# Changing an antibody against a Vibrio primosomal protein

Let's begin with a phenylalanine. It sat on a helix of our target, a primosomal protein from Vibrio, with greasy side chains around it and acidic ones a turn away on either side. Our binder was an antibody Fv. Every structure and every effect on binding you'll hear about was predicted from computer models, and none was measured.

Here is the target: MSTPSIPLNEASDEIKLAVDLIFLLESHAIEPQIALAALEIVKRDFEQKLADAAVSPSIQPKTIAPLSDE

And here is the starting antibody: VH: QVQLVQSGAEVKKPGASVKVSCKASGYDFTVFVIHWVRQAPGQRLEWMGWIYIERDITKYSQKFQGRVTITRDTSASTAYMELSSLRSEDTAVYYCAGDPVTFLSLYNLTYWGQGTLVTVSS VL: DIQMTQSPSTLSASVGDRVTITCRASQSVSNYFAWYQQKPGKAPKLLIYDASSLQSGVPSRFSGSGSGTEFTLTISSLQPDDFATYYCQQYWGGTGTFGQGTKVEIK

The predicted pose of the binder on its target:
Amino acid sequence: MSTPSIPLNEASDEIKLAVDLIFLLESHAIEPQIALAALEIVKRDFEQKLADAAVSPSIQPKTIAPLSDE
Amino acid sequence: QVQLVQSGAEVKKPGASVKVSCKASGYDFTVFVIHWVRQAPGQRLEWMGWIYIERDITKYSQKFQGRVTITRDTSASTAYMELSSLRSEDTAVYYCAGDPVTFLSLYNLTYWGQGTLVTVSS
Amino acid sequence: DIQMTQSPSTLSASVGDRVTITCRASQSVSNYFAWYQQKPGKAPKLLIYDASSLQSGVPSRFSGSGSGTEFTLTISSLQPDDFATYYCQQYWGGTGTFGQGTKVEIK
Repeated sequence: MSTPSIPLNEASDEIKLAVDLIFLLESHAIEPQIALAALEIVKRDFEQKLADAAVSPSIQPKTIAPLSDE
Repeated sequence: QVQLVQSGAEVKKPGASVKVSCKASGYDFTVFVIHWVRQAPGQRLEWMGWIYIERDITKYSQKFQGRVTITRDTSASTAYMELSSLRSEDTAVYYCAGDPVTFLSLYNLTYWGQGTLVTVSS
Repeated sequence: DIQMTQSPSTLSASVGDRVTITCRASQSVSNYFAWYQQKPGKAPKLLIYDASSLQSGVPSRFSGSGSGTEFTLTISSLQPDDFATYYCQQYWGGTGTFGQGTKVEIK
């Protein structure tokens, strides 16, 4: 499948985020198999969040607190 | 018409630091990945690192880790490369190079600055 | 680090010749691979990216092929403007290692 090359600032939000994630992973030299395994876990987490929102649309999504900075 | 314009030539003594600037124009600076590549006289091109401007994410070559720092100032559309603890072997032309990122093109070095000669001598 | 080895180091050719330059990577880089042209006193110019994709504005006499560990740049009919030094580059995993260069000279 040929996809036209479009500048990142004109791309959809999911493409922008995917590019951000690729640079983050590659800046830390993450092995592809580790990255795929981690992304599967992330995918399941967001699938759960979507399922929860669909059942109770008026409930605000939980905010995940950042981990320790130090 | 993307342009990368670098700061002028520098002469430094061993042990000093140098900071080279690279001003981008002709496109939204925030979507660039800027690489720094050097070339000593008569030698191959040597990749030093890159910065993804939008998120301030950097990656450095193992050889330069600990001596190189790549930064940006988005309000000035400018990236910087600072190399510390200079030695005579660091005498080279330093290039910035890069491309506005697309999904299909993350690491292309399409546009190059004119180069900055850094000479390290006592 | 991934090592990139070009051959030959120097190549003498005449206008009209078919020129072939090879580059070998010390480990697979898939198609994360580019070719550059550089003339004295000038910055490098991108010719081929992703192993075989021709950069905009580059003449069609330039072509790239290969994947994994072996890559080839071909100039189908050498022109006077093509006498230069050519560099290969890998960018697997967001790194960048260049070959030592191949100087193409007038025979």

I'll mark antibody residues with H: or L: for the heavy or light chain, numbered sequentially along each, and leave target residues bare. Our phenylalanine was F23, and those acids were D20 and E26. A script chose the changes, and each mutant was built on and compared with the best design so far, which I'll call the reference.

## V to W at position H:101

Swapping in W for V at H:101 left a far weaker predicted binder. This CDR-H3 valine had nestled against L8 and F23, its backbone hydrogen-bonded to that of L8. The mutant could not be placed reliably, so I can only infer that tryptophan was too bulky for the space.

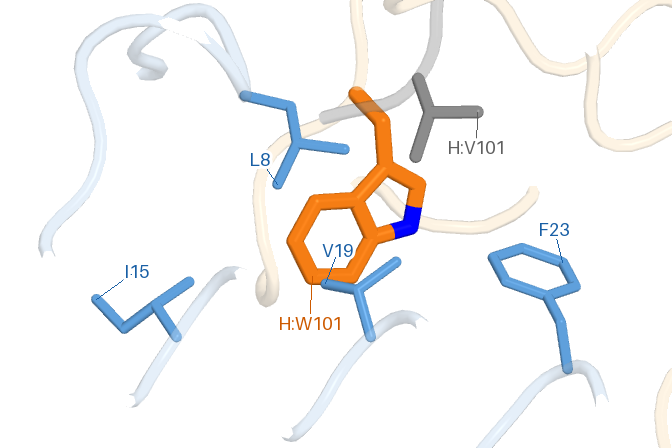
V to W at position H:101 near L8, I15, V19 and F23, with the old side chain gray, the new one orange and target residues blue. Each close-up shows one of several predicted models, with close polar atoms joined by dashes; a bond that most other predictions lack is treated as absent in the text.

## I to V at position H:57

Following the change of I to V at H:57, in CDR-H2, the antibody was expected to bind more weakly. Isoleucine had rested against L24. Valine is one carbon shorter and may have reached it less well, though the modelled complex was too uncertain to say.

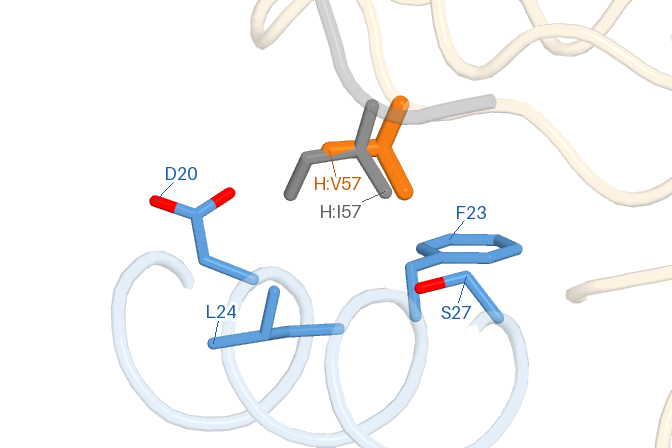
I to V at position H:57, with D20, F23, L24 and S27.

## F to M at position H:103

Next came F to M at H:103, in CDR-H3, and predicted affinity was maintained. Phenylalanine had touched I15, while methionine touched both I15 and V19. A flexible, greasy chain apparently served about as well as a ring. With no clear gain, the reference kept its phenylalanine.

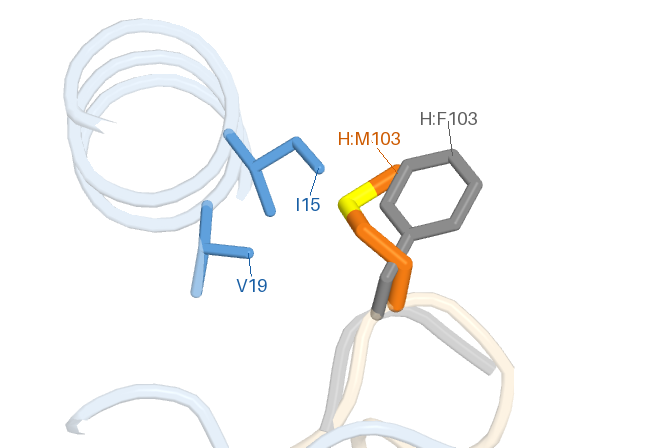
F to M at position H:103, beside I15 and V19.

## F to R at position H:103

With F to R at H:103, the modelled association seemed to deteriorate. No dependable arrangement emerged to replace the phenylalanine's contact with I15. Since methionine had been tolerated, I'd suspect the cost of bringing a charge up to a hydrophobic patch.

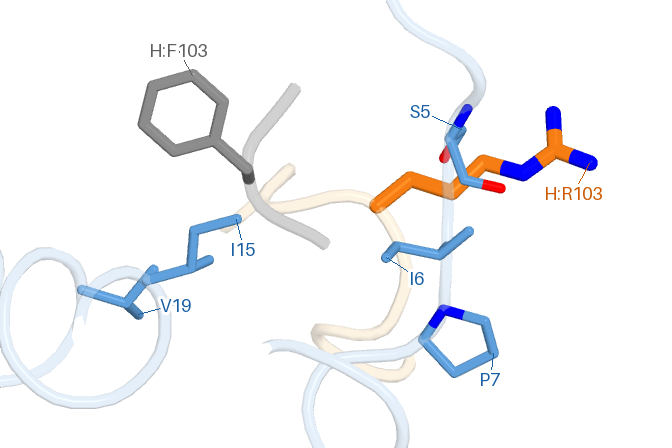
F to R at position H:103, overlaid on the earlier design's pose, with S5, I6, P7, I15 and V19.

## Y to A at position H:107

The mutant with Y to A at H:107 was predicted to bind more weakly than the reference. This CDR-H3 tyrosine had lain against F23 and E26 and hydrogen-bonded to E26. Alanine has neither the ring nor the hydroxyl, a plausible explanation, although the mutant's position on the target remained uncertain.

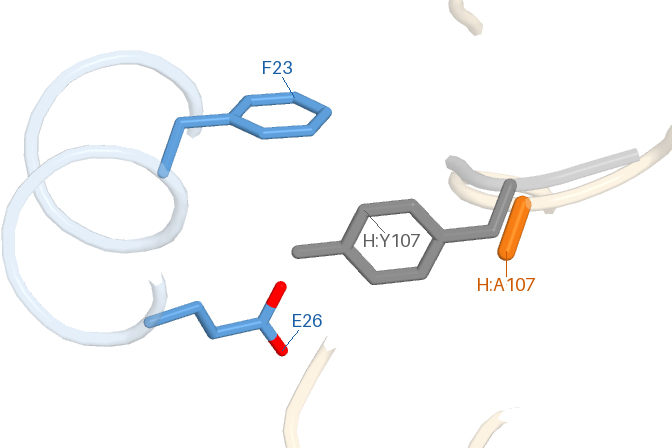
Y to A at position H:107, facing F23 and E26.

## K to R at position H:59

Putting R in place of K at H:59 gave a stronger predicted binder. In CDR-H2, lysine had hydrogen-bonded to the backbone of E26 and touched S27. Arginine did the same and also reached A29, in the loop beyond the helix. Its longer, broader side chain probably covered that edge better. This mutant became the reference.

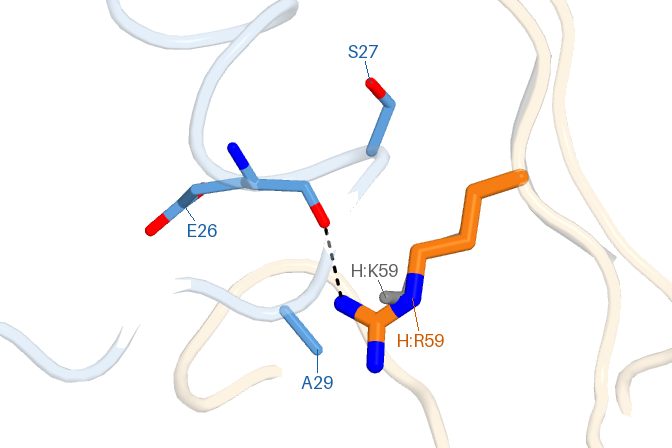
K to R at position H:59, with E26, S27 and A29.

## Y to I at position H:52

After Y to I at H:52, the antibody was expected to bind far more weakly. Consider what this CDR-H2 tyrosine had been doing: it touched L8, D20 and F23, and hydrogen-bonded to D20. Isoleucine gave no trustworthy model. It is shorter and has no polar group, so it presumably left that work undone.

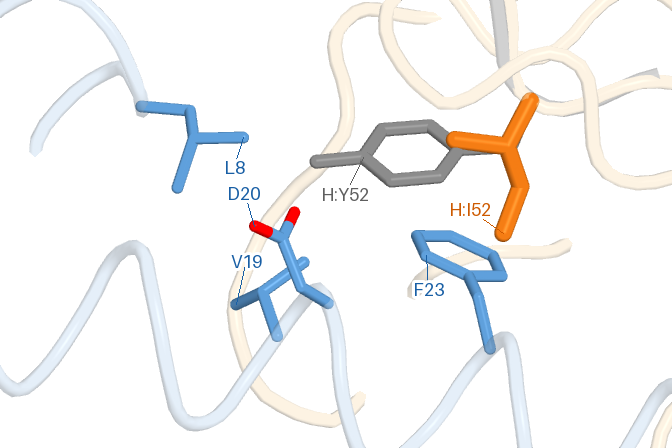
Y to I at position H:52, overlaid on the earlier design's pose, with L8, V19, D20 and F23.

## Y to S at position H:107

We then had Y to S at H:107, and predicted affinity worsened. Where tyrosine had engaged F23 and E26, serine made no lasting contact with the target. H:W50 picked up a contact with E26, but evidently that wasn't enough. A hydroxyl on so short a side chain seemed unable to bridge the distance.

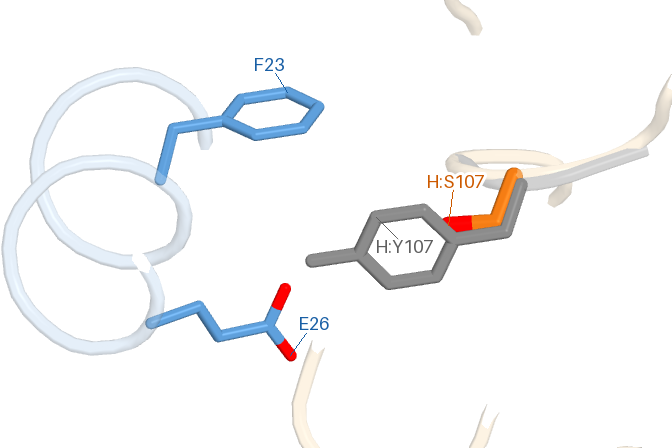
Y to S at position H:107, with F23 and E26.

## Y to E at position H:107

With Y to E at H:107, the computed association appeared to weaken. The tyrosine's contacts with F23 and E26 were gone, and a negative charge now sat near E26. Elsewhere, H:D28 gained a hydrogen bond to N9 and H:W50 touched E26. Repulsion may have contributed, but alanine and serine had also lost ground, so the common thread was probably the missing tyrosine.

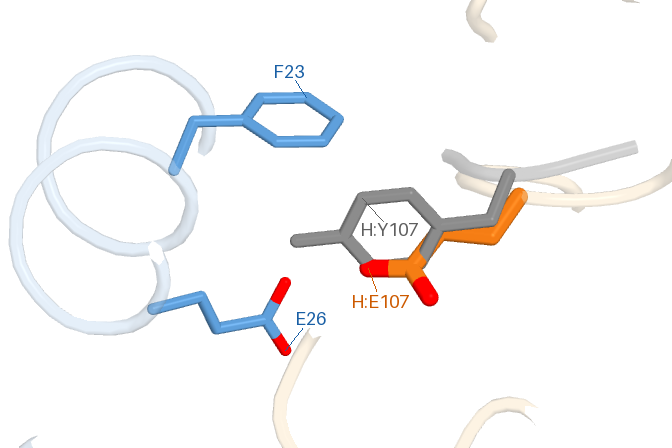
Y to E at position H:107, near F23 and E26.

## D to E at position H:28

The mutant with D to E at H:28 was predicted to bind on par with the reference. In the reference, this CDR-H1 aspartate only grazed N9, and glutamate did likewise. H:V101 lost its side-chain contact with L8, and H:F103 its contact with I15, without an evident penalty. Either acid seemed acceptable at this fringe, and aspartate stayed.

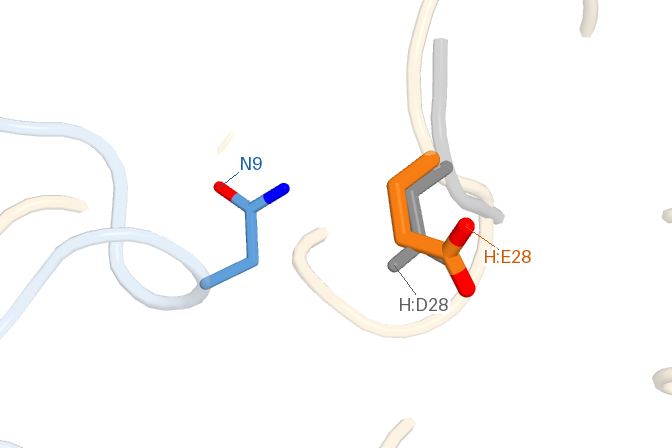
D to E at position H:28, next to N9.

## I to D at position H:57

Swapping in D for I at H:57 made for a far weaker binder in the prediction. The isoleucine's partner had been L24, and aspartate yielded no convincing complex. Valine had trimmed the hydrophobic side chain, whereas aspartate replaced it with a charge, on a face that already carried D20. That may explain the larger loss.

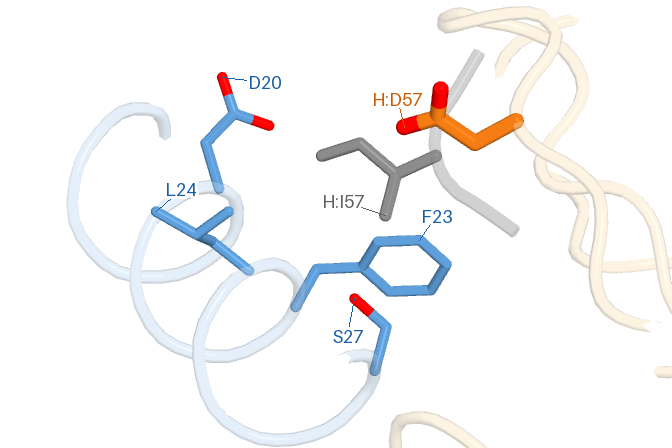
I to D at position H:57, with D20, F23, L24 and S27.

## L to P at position H:106

Following L to P at H:106, modelled binding was weaker. This CDR-H3 leucine had spanned V19, I22 and F23, while proline touched only F23. The likely cost was the uncovered hydrophobic surface, though proline's rigid backbone could also have disturbed the loop.

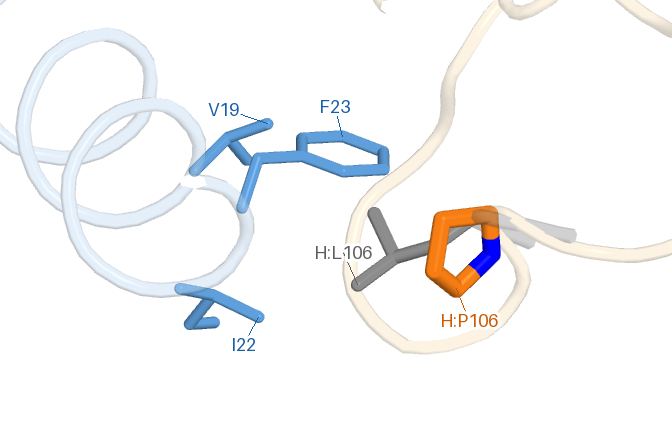
L to P at position H:106, with V19, I22 and F23.

## R to Y at position H:55

Then came R to Y at H:55, in CDR-H2, and predicted affinity fell sharply. Arginine had leaned against D20 and formed a salt bridge with it. With tyrosine, the placement of the antibody was unreliable. A neutral ring cannot form that bridge, which suggests the charge mattered.

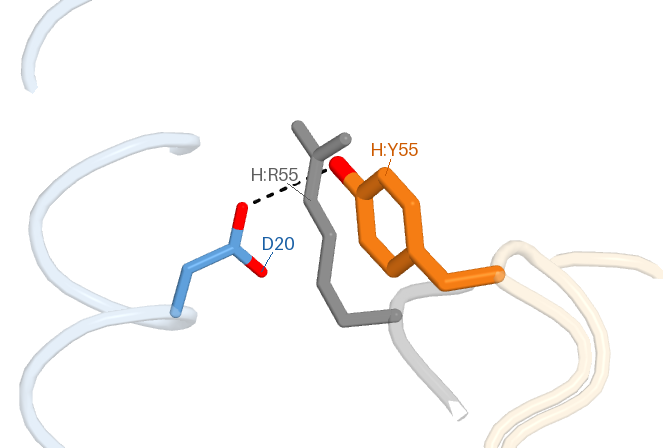
R to Y at position H:55, beside D20.

## R to L at position H:59

With R to L at H:59, the predicted association seemed to decline. Leucine kept the contact with S27, but lost A29 and the hydrogen bond to the E26 backbone. H:W50 also came away from S27, while H:D28 gained a hydrogen bond to N9. Lysine and arginine can both donate a hydrogen bond from a long side chain, and that was probably what leucine lacked.

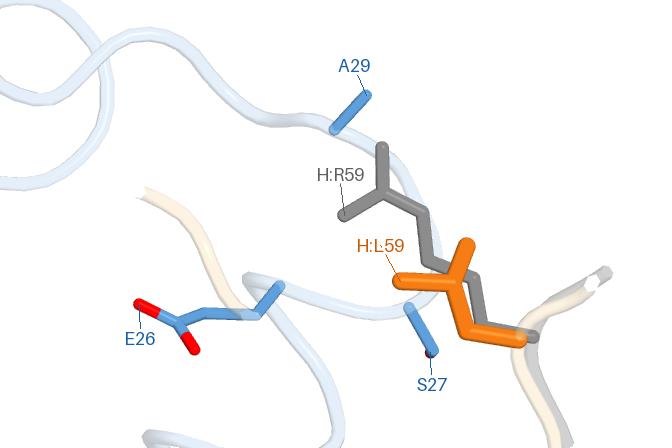
R to L at position H:59, with E26, S27 and A29.

## E to R at position H:54

The mutant with E to R at H:54 was expected to bind more strongly than the reference. The CDR-H2 glutamate had made no persistent contact. Arginine formed a salt bridge with D20 and touched K16, along with L67 near the target's C-terminus. Turning an acid into a base near D20 plausibly replaced repulsion with attraction.

The neighbours shifted too. H:W50 reached E26, H:Y52 reached V19 and H:R55 reached L67, while H:V101 eased off L8 and H:Y107 off E26. This became the reference, with arginines at H:54 and H:59.

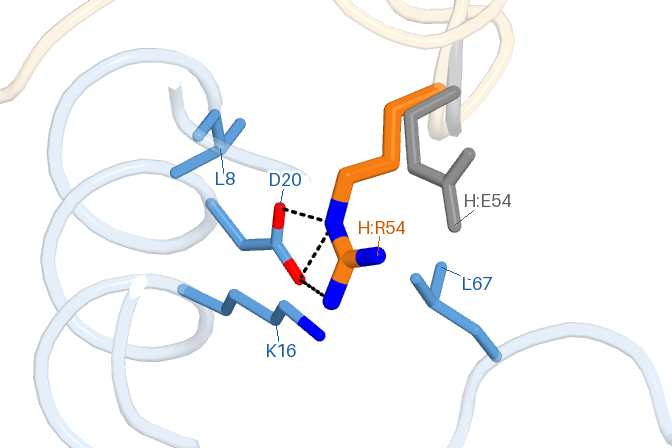
E to R at position H:54, with the old binder overlaid on the new pose, near L8, K16, D20 and L67.

## T to E at position H:58

Exchanging T for E at H:58 left an equally good predicted binder. Both side chains at this CDR-H2 position merely brushed S27. Unlike its neighbour H:57, it hardly faced the target, which is probably why an acid was tolerated. The reference kept threonine.

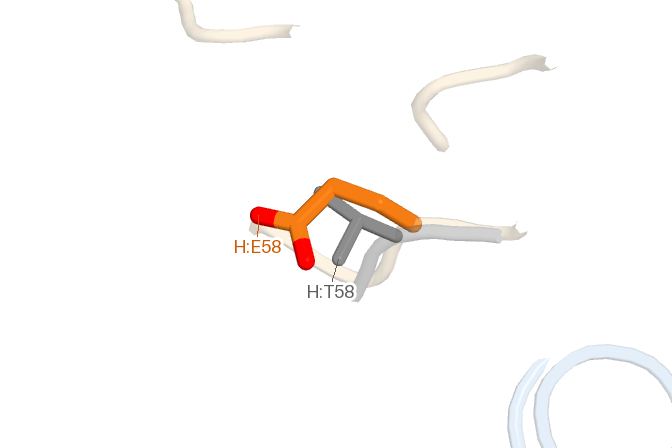
T to E at position H:58, with no target residue close enough to be drawn.

## Y to F at position H:52

Following Y to F at H:52, the antibody was predicted to bind far more weakly. Tyrosine had been touching L8, V19, D20 and F23, still hydrogen-bonded to D20. Phenylalanine removed only the hydroxyl, yet no credible binding geometry was found. Taken with the isoleucine mutant, this points to the hydrogen bond as important, though I can't show you how the interface responded.

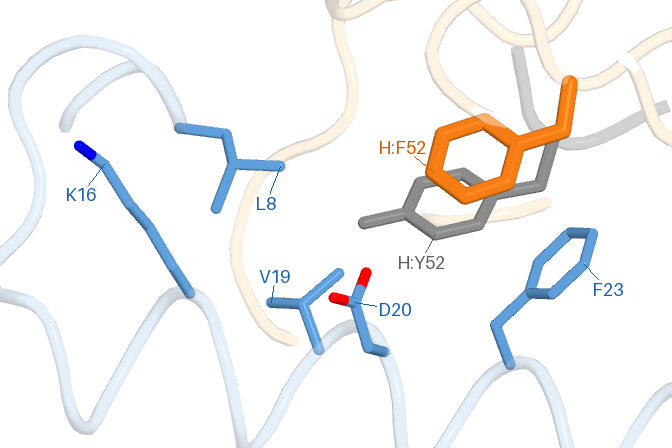
Y to F at position H:52, with L8, K16, V19, D20 and F23.

## P to I at position H:100

Here we had P to I at H:100, in CDR-H3, and predicted affinity improved. Proline had made no consistent contact, whereas isoleucine settled against the target's P7. Meanwhile, H:Y27 gained contact with N9 and hydrogen bonds to N9 and E10, and H:R55 let go of L67. The gain may have come from the hydrophobic contact, a freer backbone or the shift at H:Y27. This change was carried forward.

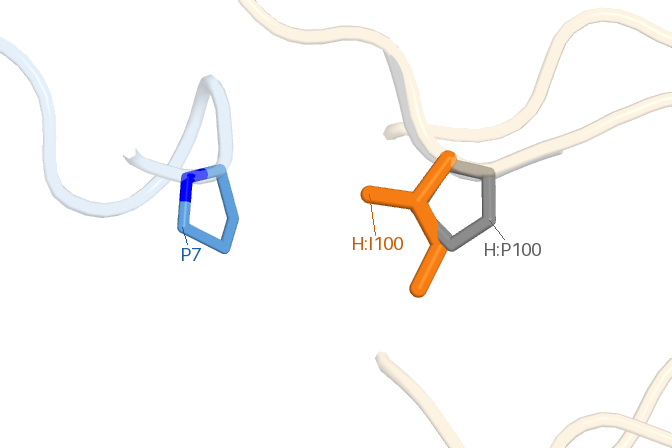
P to I at position H:100, beside P7.

## What this target wanted

That mutant was the best overall, combining K to R at H:59, E to R at H:54 and P to I at H:100. It was predicted to bind far better than the starting antibody, with moderate confidence in the modelled interface.

Here is its sequence: VH: QVQLVQSGAEVKKPGASVKVSCKASGYDFTVFVIHWVRQAPGQRLEWMGWIYIRRDITRYSQKFQGRVTITRDTSASTAYMELSSLRSEDTAVYYCAGDIVTFLSLYNLTYWGQGTLVTVSS VL: DIQMTQSPSTLSASVGDRVTITCRASQSVSNYFAWYQQKPGKAPKLLIYDASSLQSGVPSRFSGSGSGTEFTLTISSLQPDDFATYYCQQYWGGTGTFGQGTKVEIK

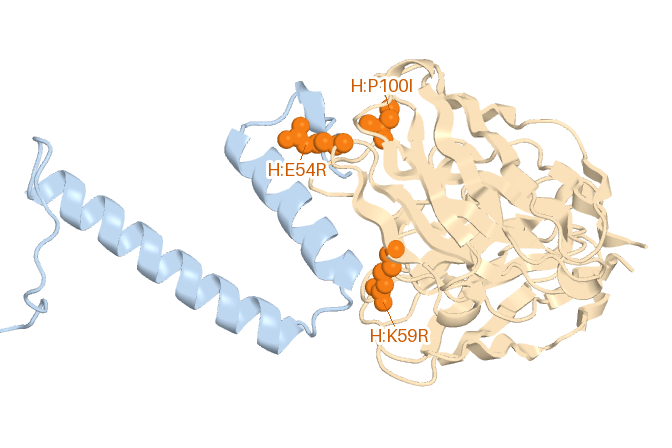
The whole final complex, with the target pale blue, the binder pale orange and side chains that differ from the start as orange spheres.

So let's return to F23. The heavy chain surrounded it with H:V33, H:W50, H:Y52, H:V101, H:L106 and H:Y107, while the light chain supplied a backbone hydrogen bond from L:G94 to E26. Around this centre, the predictions favored well-fitted hydrophobic side chains: a compact valine at H:101, leucine at H:106, phenylalanine or methionine at H:103, isoleucine at H:57 against L24, and isoleucine at H:100 against P7. At H:107, they favored tyrosine over every replacement tried.

At the polar rim, they favored arginines at H:54 and H:55 and a tyrosine hydroxyl at H:52, all directed at D20, with arginine at H:59 reaching the E26 backbone. H:28 and H:58 were more forgiving.

What the predictions advised against was crowding H:101, shortening H:57, H:106 or H:107, putting charges against the hydrophobic patches or an acid beside E26, and taking away the partners of D20.